# Editing a minibinder against a CheY-like receiver domain

The binder covers a mostly helical patch of its target, where exposed hydrophobic side chains lie among charged ones and loops form the rim. The target is a CheY chemotaxis protein or CheY-like receiver domain from Sphingobacteriaceae. All structures and outcomes here are computed, with no measurement of affinity behind them.

Target sequence: MNSYRYKNVLLIDDNHIDNLINRKILDNAHYAETITVIDSPEEAFEFVRNSLVTGNDVPEVIFLDLRMPIMNGFEFLRSLIELPNLKPDLIKIFVLSSSLDPKDIKRINENHLVSRFIGKPLTNQILEEI

Starting binder (79 residues): MSEYEEFIEELYREIEDEESAERLAELSDRAAEFFKKKFEELRKKGGGNEEEARRLRRTFEFLMSLFKEKFEELKRRQQ

Structure prediction before any mutation:
């Protein structure tokens, strides 16, 4: 019987195939007891907001894709700053990207909510470090 | 969801559910032919498709790793 590293993990990405890949990698690593996949930043924001209000299902880790068509990951991060129950370091936020665009890397490095920038897809090696 | 995405999701389920190594090999051959066709279509479009090619390659590699994993599972069950 394997132990899980985290209880609740949230994956935010609108690419269905990337979600299949990353979900499988997370499952194989026994990374989280519960993996929630949301393909809409607006829905993900509401999920996080509601979890903080109730104290239920609060994500310990968020994997966030930056490049989504309607509301991008930067807008998601900005919305989170305004949440009153989001204490510093409560949620580890990792940004996933298939691109190494220096402008995106710079913007992410300037964001205090983000723990780390990670290339897609997730790997077992990176999951062992985080 | 696109027809491509539906095909990939169905293929994923078929790999996970398969109990026959012979049928799994046939499924693997069909998957390989599908991706060969997709890569050829991208090549004919010319330059400017680098991101789409990377995504297609990533998907192909993921599925091939699933096939390998499933074949090893079925082999272990034959002991």
């Amino acid at each position: 019987m394997n132990s899980y590293r985290y209880k609740n993990v949230l994956l935010i990405d609108d690419n269905h195939i990337d979600n299949l890949i990353n979900r499988k990698i997370l499952d194989n690593a026994h990374y989280a007891e519960t993996i929630t996949v949301i393909d809409s930043p607006e829905e993900a924001f509401e999920f996080v907001r509601n979890s903080l209000v109730t104290g239920n299902d609060v994500p310990e880790v968020i994997f966030l894709d930056l490049r989504m068509p309607i509301m991008n990951g930067f807008e998601f991060l900005r919305s989170l700053i305004e949440l009153p129950n989001l204490k510093p370091d409560l949620i580890k936020i990792f940004v996933l990207s298939s691109s190494l665009d220096p402008k995106d890397i710079k913007r992410i490095n300037e964001n205090h909510l983000v723990s780390r920038f990670i290339g897609k897809p997730l790997t077992n090696q990176i999951l062992e470090e985080i | 969801m696109s027809e491509y995405e539906e095909f990939i999701e169905e293929l994923y389920r078929e790999i996970e559910d398969e109990e026959s190594a012979e049928r799994l090999a046939e499924l693997s051959d069909r998957a390989a032919e599908f991706f060969k066709k997709k890569f050829e279509e991208l090549r004919k479009k010319g330059g400017g498709n680098e991101e789409e090619a990377r995504r297609l390659r990533r998907t192909f590699e993921f599925l091939m790793s699933l096939f390998k994993e499933k074949f090893e599972e079925l082999k272990r069950r034959q002991q």

Initially, the binder's helix 1 lies against target His16, Ile17 and Leu20 and forms a salt bridge to Lys24. Helix 3 meets target Ile17, Asp18, Ile21, Lys24, Ser98 and Pro121. Each step edits the best design so far and is judged against it.

## 1. Tyr4Trp and Arg58Ala

Tyr4Trp with Arg58Ala is predicted to be harmful. Binder Tyr4 rests on target Ile17, while Arg58 forms a salt bridge with target Asp18 and touches Pro121. The variant cannot be placed reliably on the target. Alanine can supply neither arginine's charge nor its reach, though the bulkier tryptophan may also contribute.

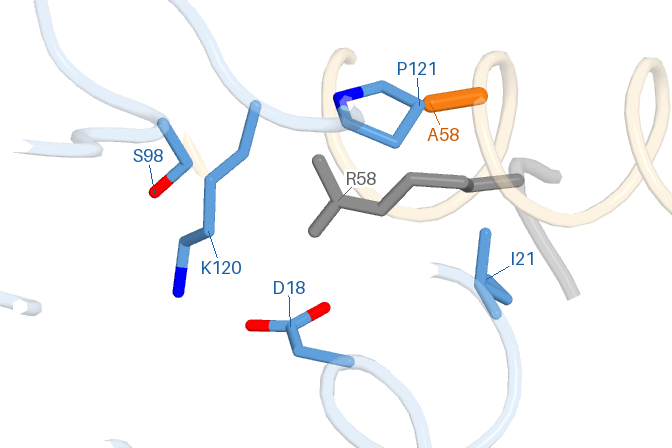
Arg58Ala near target Asp18, Ile21, Lys120 and Pro121, with the old side chain gray, the new one orange and target residues blue. In every panel, a dashed line is a polar contact in that particular model; the text counts only contacts that most of the models share.

## 2. Phe62Leu

The calculation disfavors Phe62Leu. From helix 3, the binder's phenylalanine covers target Ile21 and Lys24, and with leucine no dependable complex emerges. Leucine is still hydrophobic, so the ring's size and flat shape probably matter.

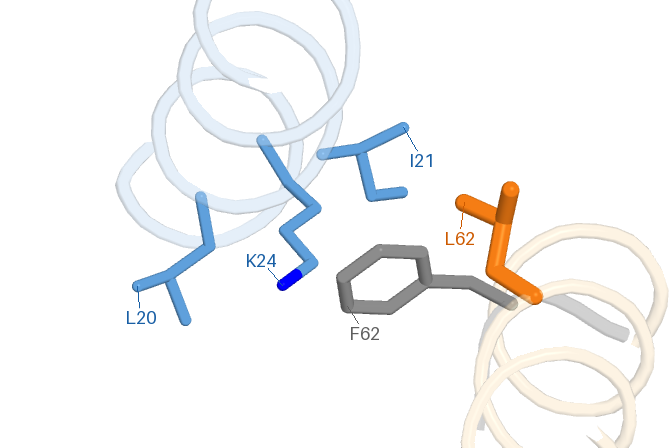
Phe62Leu, laid onto the earlier design's pose, beside target Leu20, Ile21 and Lys24.

## 3. Phe62Met and Glu69Asp

Together, Phe62Met and Glu69Asp are computed to be unfavorable, leaving the binder's placement uncertain. Binder Glu69 only grazes target Lys24 and Asn28, so losing the ring against Ile21 is the likelier cause, although it is not isolated.

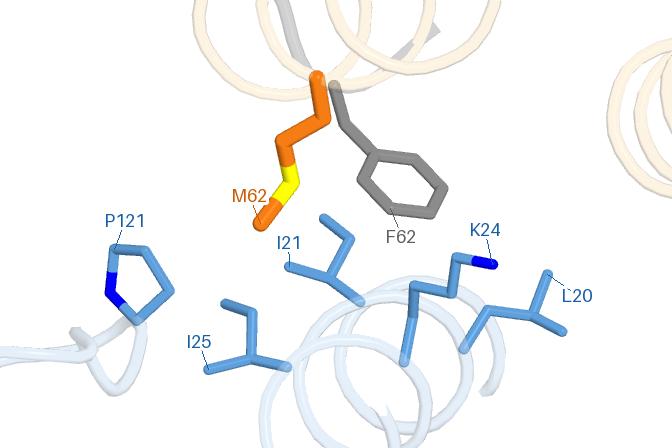
Phe62Met, laid onto the earlier design's pose, near target Leu20, Ile21, Lys24 and Ile25.

## 4. Glu9Phe and Thr59Val

Glu9Phe with Thr59Val is predicted to be beneficial. In helix 1, glutamate touches only target Leu20, whereas phenylalanine spans His16, Ile17 and Leu20. In helix 3, valine meets target Ile17 as threonine does. Replacing a charge with a ring over this largely nonpolar patch is a plausible explanation, but the edits are not separated. Both are carried forward.

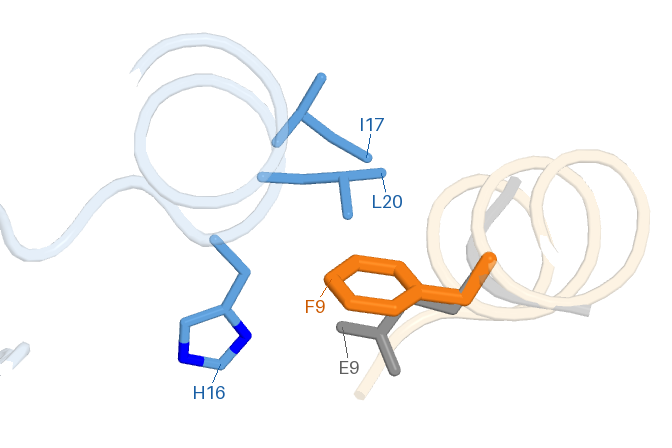
Glu9Phe against target His16, Ile17 and Leu20.

## 5. Glu5Tyr, Phe9Met and Glu16Lys

Glu5Tyr, Phe9Met and Glu16Lys are predicted to be severely damaging, and no reliable interface remains. The edits enlarge a side chain lying on target Ile17, remove the new ring, and turn a salt bridge with target Lys24 into potential repulsion. Any of these could contribute.

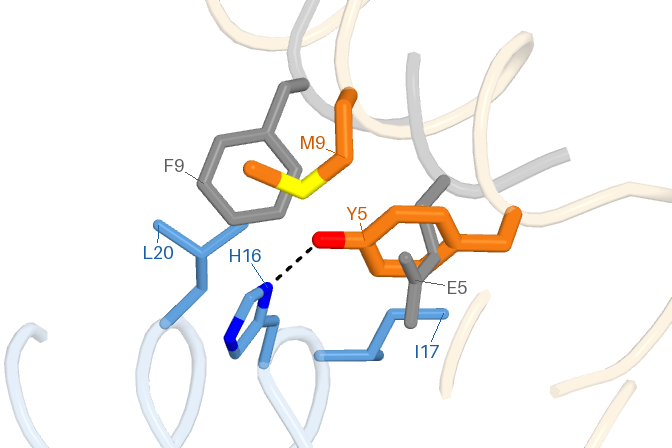
Phe9Met and Glu5Tyr near target His16, Ile17 and Leu20.

## 6. Tyr4Trp, Phe9Glu and Glu69Asp

The calculation strongly disfavors Tyr4Trp, Phe9Glu and Glu69Asp, finding no convincing placement. Binder Tyr4 now only brushes target Ile17, and Glu69 remains peripheral. Returning a charge to the patch covered by Phe9 seems costly, though the other edits may add to the penalty.

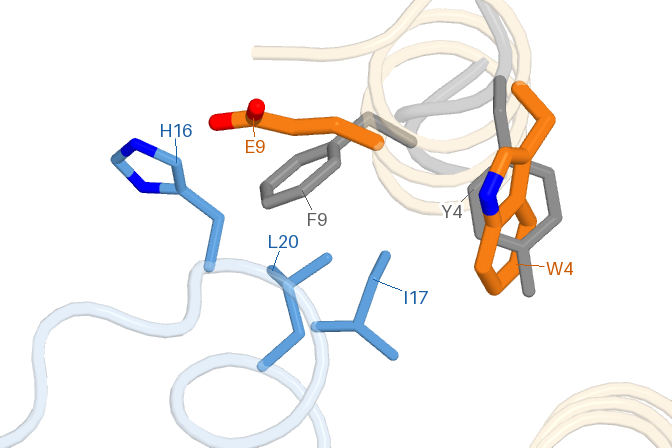
Phe9Glu and Tyr4Trp near target His16, Ile17 and Leu20.

## 7. Phe9Ile, Glu51Asp and Phe62Met

Combining Phe9Ile, Glu51Asp and Phe62Met is predicted to be highly deleterious. The binder loses its rings at positions 9 and 62, both of which now reach target Leu20. Aspartate may also be too short to keep Glu51's hydrogen bond to target Ser98. The resulting complex is too uncertain to distinguish these effects.

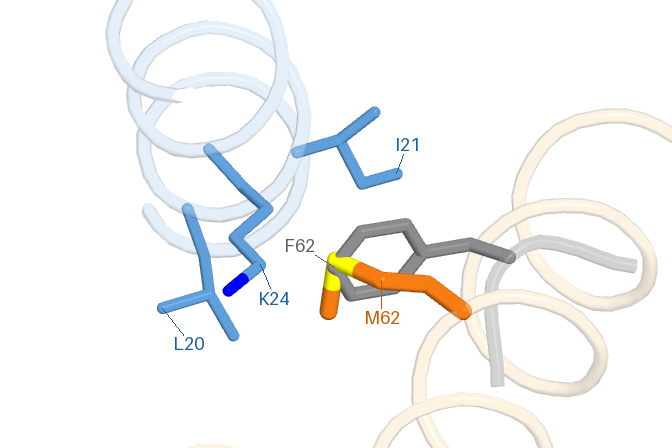
Phe62Met beside target Leu20, Ile21 and Lys24.

## 8. Met1His, Tyr12Trp and Phe62Tyr

Met1His, Tyr12Trp and Phe62Tyr are computed to be very unfavorable, with no trustworthy docking. Binder Met1 hardly meets target His16, but Tyr12 and Phe62 both lie on target Leu20 and Lys24. A larger ring or an added hydroxyl may fit poorly in this shared space.

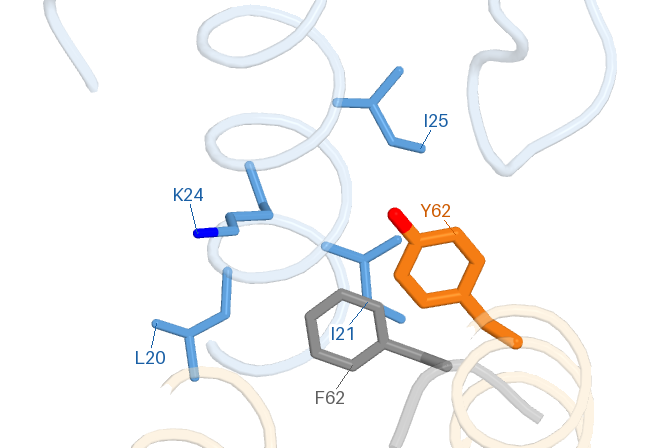
Phe62Tyr near target Leu20, Ile21, Lys24 and Ile25.

## 9. Arg55Gln and Leu66Pro

Arg55Gln with Leu66Pro is predicted to be very harmful, and the binder finds no settled position. Binder Arg55 has no consistent target contact at this stage, while Leu66 leans on target Lys24. Proline lacks the backbone hydrogen-bond donor a helix needs, so it may distort helix 3.

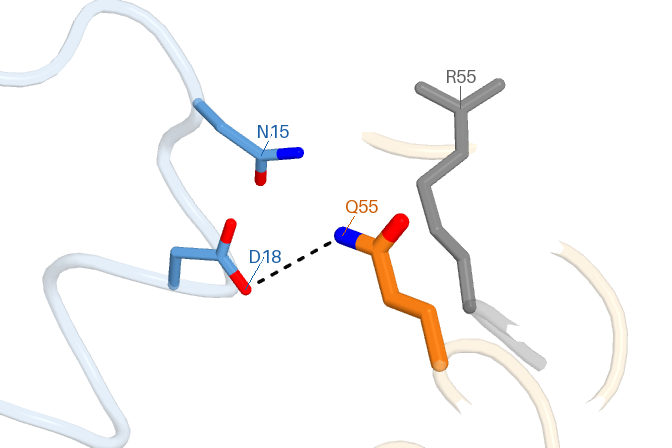
Arg55Gln near target Asn15 and Asp18.

## 10. Tyr12Phe and Leu66Val

Tyr12Phe with Leu66Val is disfavored by the calculation. Both binder residues flank target Lys24, and Tyr12 also covers Leu20. One edit removes a hydroxyl, and the other brings in a shorter side chain less suited to helices. The variant's interface is too uncertain to show which matters.

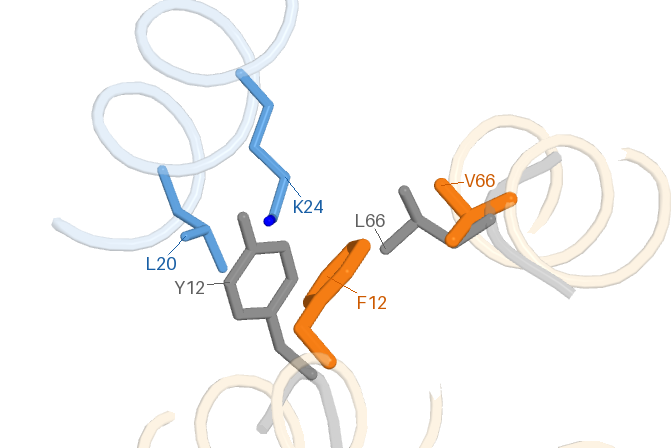
Tyr12Phe and Leu66Val beside target Leu20 and Lys24.

## 11. Tyr12Trp

On its own, Tyr12Trp is predicted to be strongly deleterious. Tyrosine's packing against target Leu20 and Lys24 gives way to an unresolved interface, perhaps because tryptophan's double ring is too bulky. This edit could be enough to explain step 8, which therefore says little about Phe62Tyr.

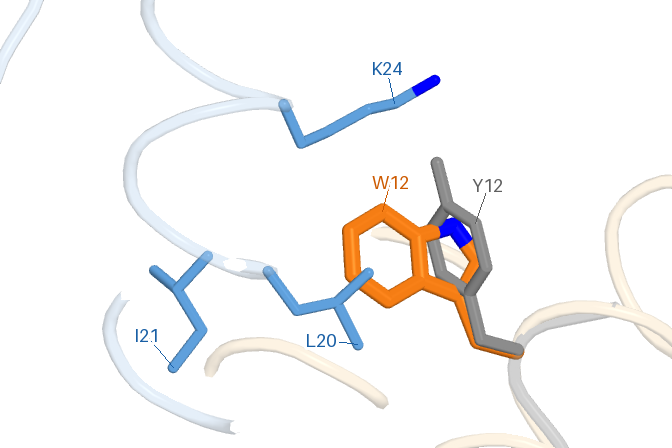
Tyr12Trp, laid onto the earlier design's pose, near target Leu20, Ile21 and Lys24.

## 12. Met1Pro, Gly47Ala and Phe71Arg

Met1Pro, Gly47Ala and Phe71Arg are predicted to be advantageous. Position 1 loses its faint contact with target His16, and neither position 47, in a loop, nor 71, in helix 3, steadily touches the target before or after. Elsewhere, binder Arg55 gains a salt bridge to target Asp18 while approaching the like-charged Lys120. The edited residues' own contacts do not explain the gain. All three edits are kept.

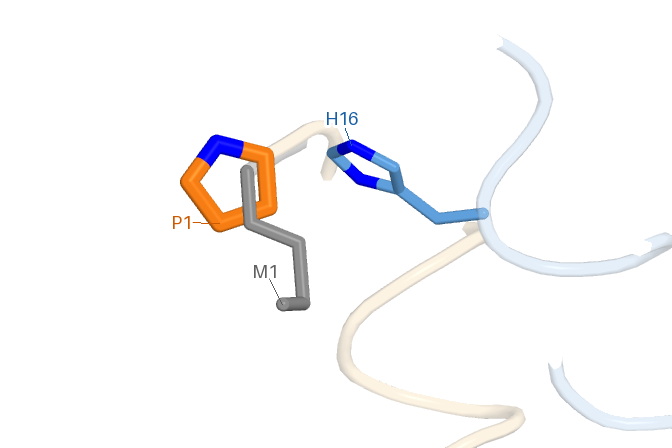
Met1Pro near target His16.

## 13. Glu5Ile, Tyr12Trp and Arg55Gln

The calculation heavily disfavors Glu5Ile, Tyr12Trp and Arg55Gln, and yields no credible complex. Binder Glu5 lies on target Ile17, and Arg55 now engages target Asp18 and Ser98. Glutamine cannot keep that salt bridge, but Tyr12Trp alone already carries a large penalty, so the other edits are hard to judge.

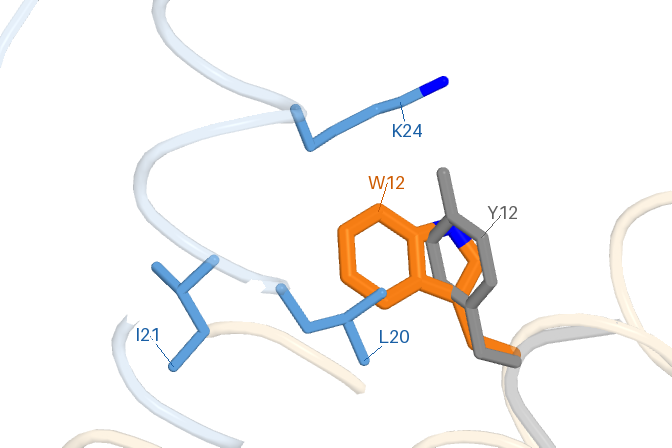
Tyr12Trp, laid onto the earlier design's pose, beside target Leu20, Ile21 and Lys24.

## 14. Val59Thr

Val59Thr is predicted to be helpful. The two similarly shaped side chains both touch target Ile17. Binder Glu5 gains contact with target His16, while Arg55 loses its salt bridge to Asp18 and moves away from Lys120. These shifts offer no clear explanation, but the result suggests that Phe9, more than valine, drove step 4. Threonine is retained.

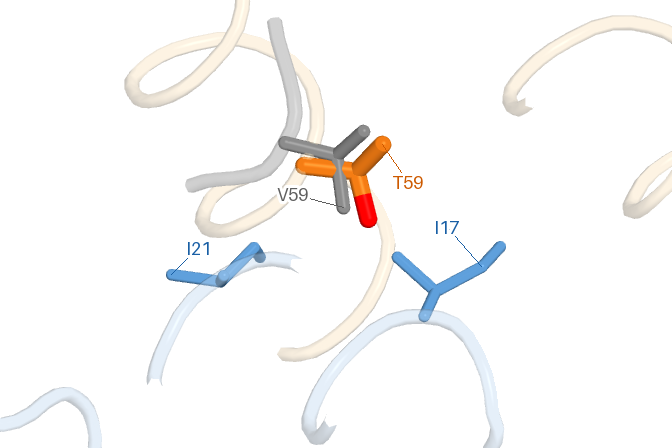
Val59Thr beside target Ile17 and Ile21.

## 15. Arg58Tyr

Arg58Tyr is computed to be favorable. Arginine pairs with target Asp18 and touches Lys120 and Pro121, but holds its positive charge near that lysine. Tyrosine hydrogen-bonds to Asp18 and packs against Asp18, Ile21, Lys120 and Pro121. It probably helps by covering more surface and relieving repulsion while keeping a polar link, a combination that the alanine of step 1 cannot offer.

Binder Arg55 also regains its salt bridge to target Asp18. Binder Glu51 and Arg54 settle against target Ser98 and Leu100, respectively, while Thr59 leaves target Ile17. The edit is carried forward.

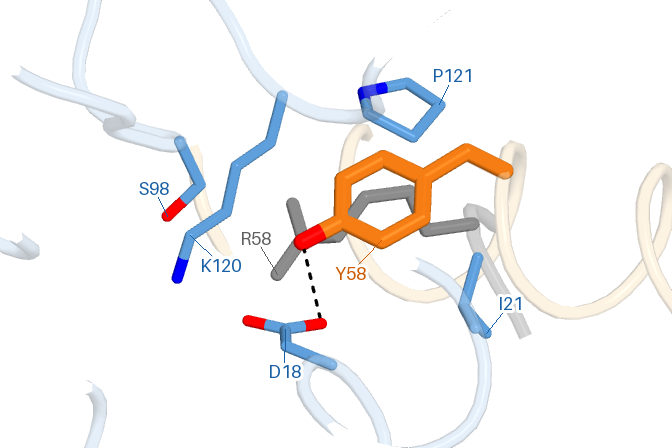
Arg58Tyr among target Asp18, Ile21, Ser98, Lys120 and Pro121.

## 16. Tyr4Leu, Phe9Leu and Glu16Leu

Tyr4Leu, Phe9Leu and Glu16Leu are predicted to be damaging. Binder Leu4 keeps the contact with target Ile17, but Leu9 loses it and only skims His16 and Leu20. Position 16 gives up a marginal contact with target Lys24, and binder Arg55 gains a hydrogen bond to target Asn15. Thinner coverage at position 9 is the likeliest cause.

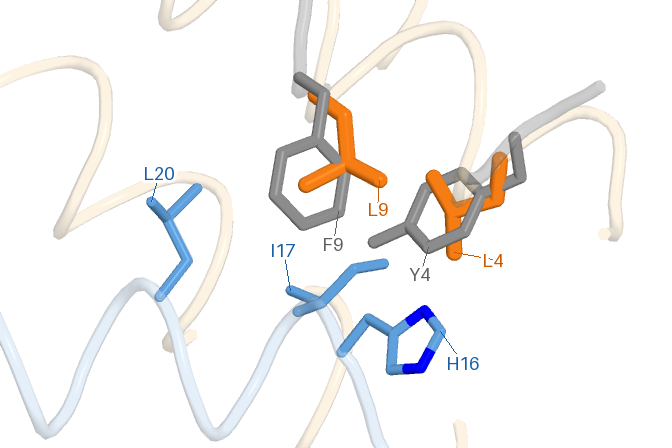
Phe9Leu and Tyr4Leu near target His16, Ile17 and Leu20.

## The resulting design

The best design overall comes from step 15 and carries Met1Pro, Glu9Phe, Gly47Ala, Arg58Tyr and Phe71Arg. The calculation favors it far above the start and gives it a well-defined interface.

Final binder: PSEYEEFIFELYREIEDEESAERLAELSDRAAEFFKKKFEELRKKGAGNEEEARRLRYTFEFLMSLFKEKREELKRRQQ

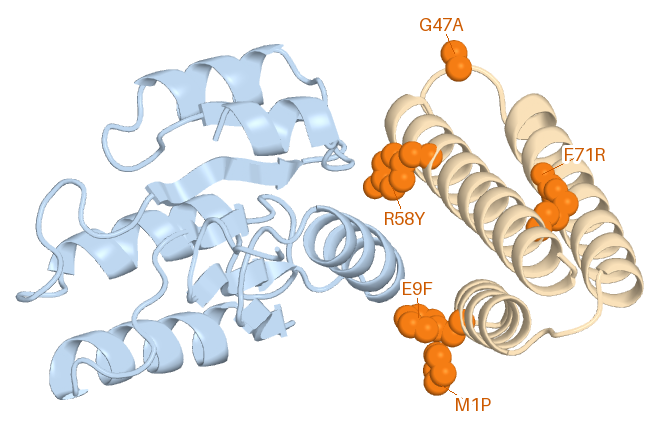
The final complex, with the target pale blue, the binder pale orange and side chains that differ from the start as orange spheres.

## What the predictions favor

The predictions favor aromatic coverage of the target's helical patch. Binder Phe9 spans target His16, Ile17 and Leu20, Tyr12 covers Leu20, and Phe62 lies on Ile21 and Lys24. Binder Tyr4, Glu5 and Ile8 surround target Ile17, and position 59, finally against Ile21, does better with threonine than valine.

Toward the loops, polar groups complement the packing. Neutral binder Tyr58 suits the space between target Asp18 and Lys120, while Arg55 supplies the countercharge to Asp18. Binder Glu51 pairs with target Arg67 and joins Arg54 and Arg55 in hydrogen-bonding to target Ser98, although none of these three is tested alone.

The clearest edits to avoid are Tyr12Trp and Phe62Leu, each disfavored by itself. Combined edits also argue, less directly, against losing the ring at position 9, placing alanine at 58, reversing the charge at 16, or putting proline in helix 3.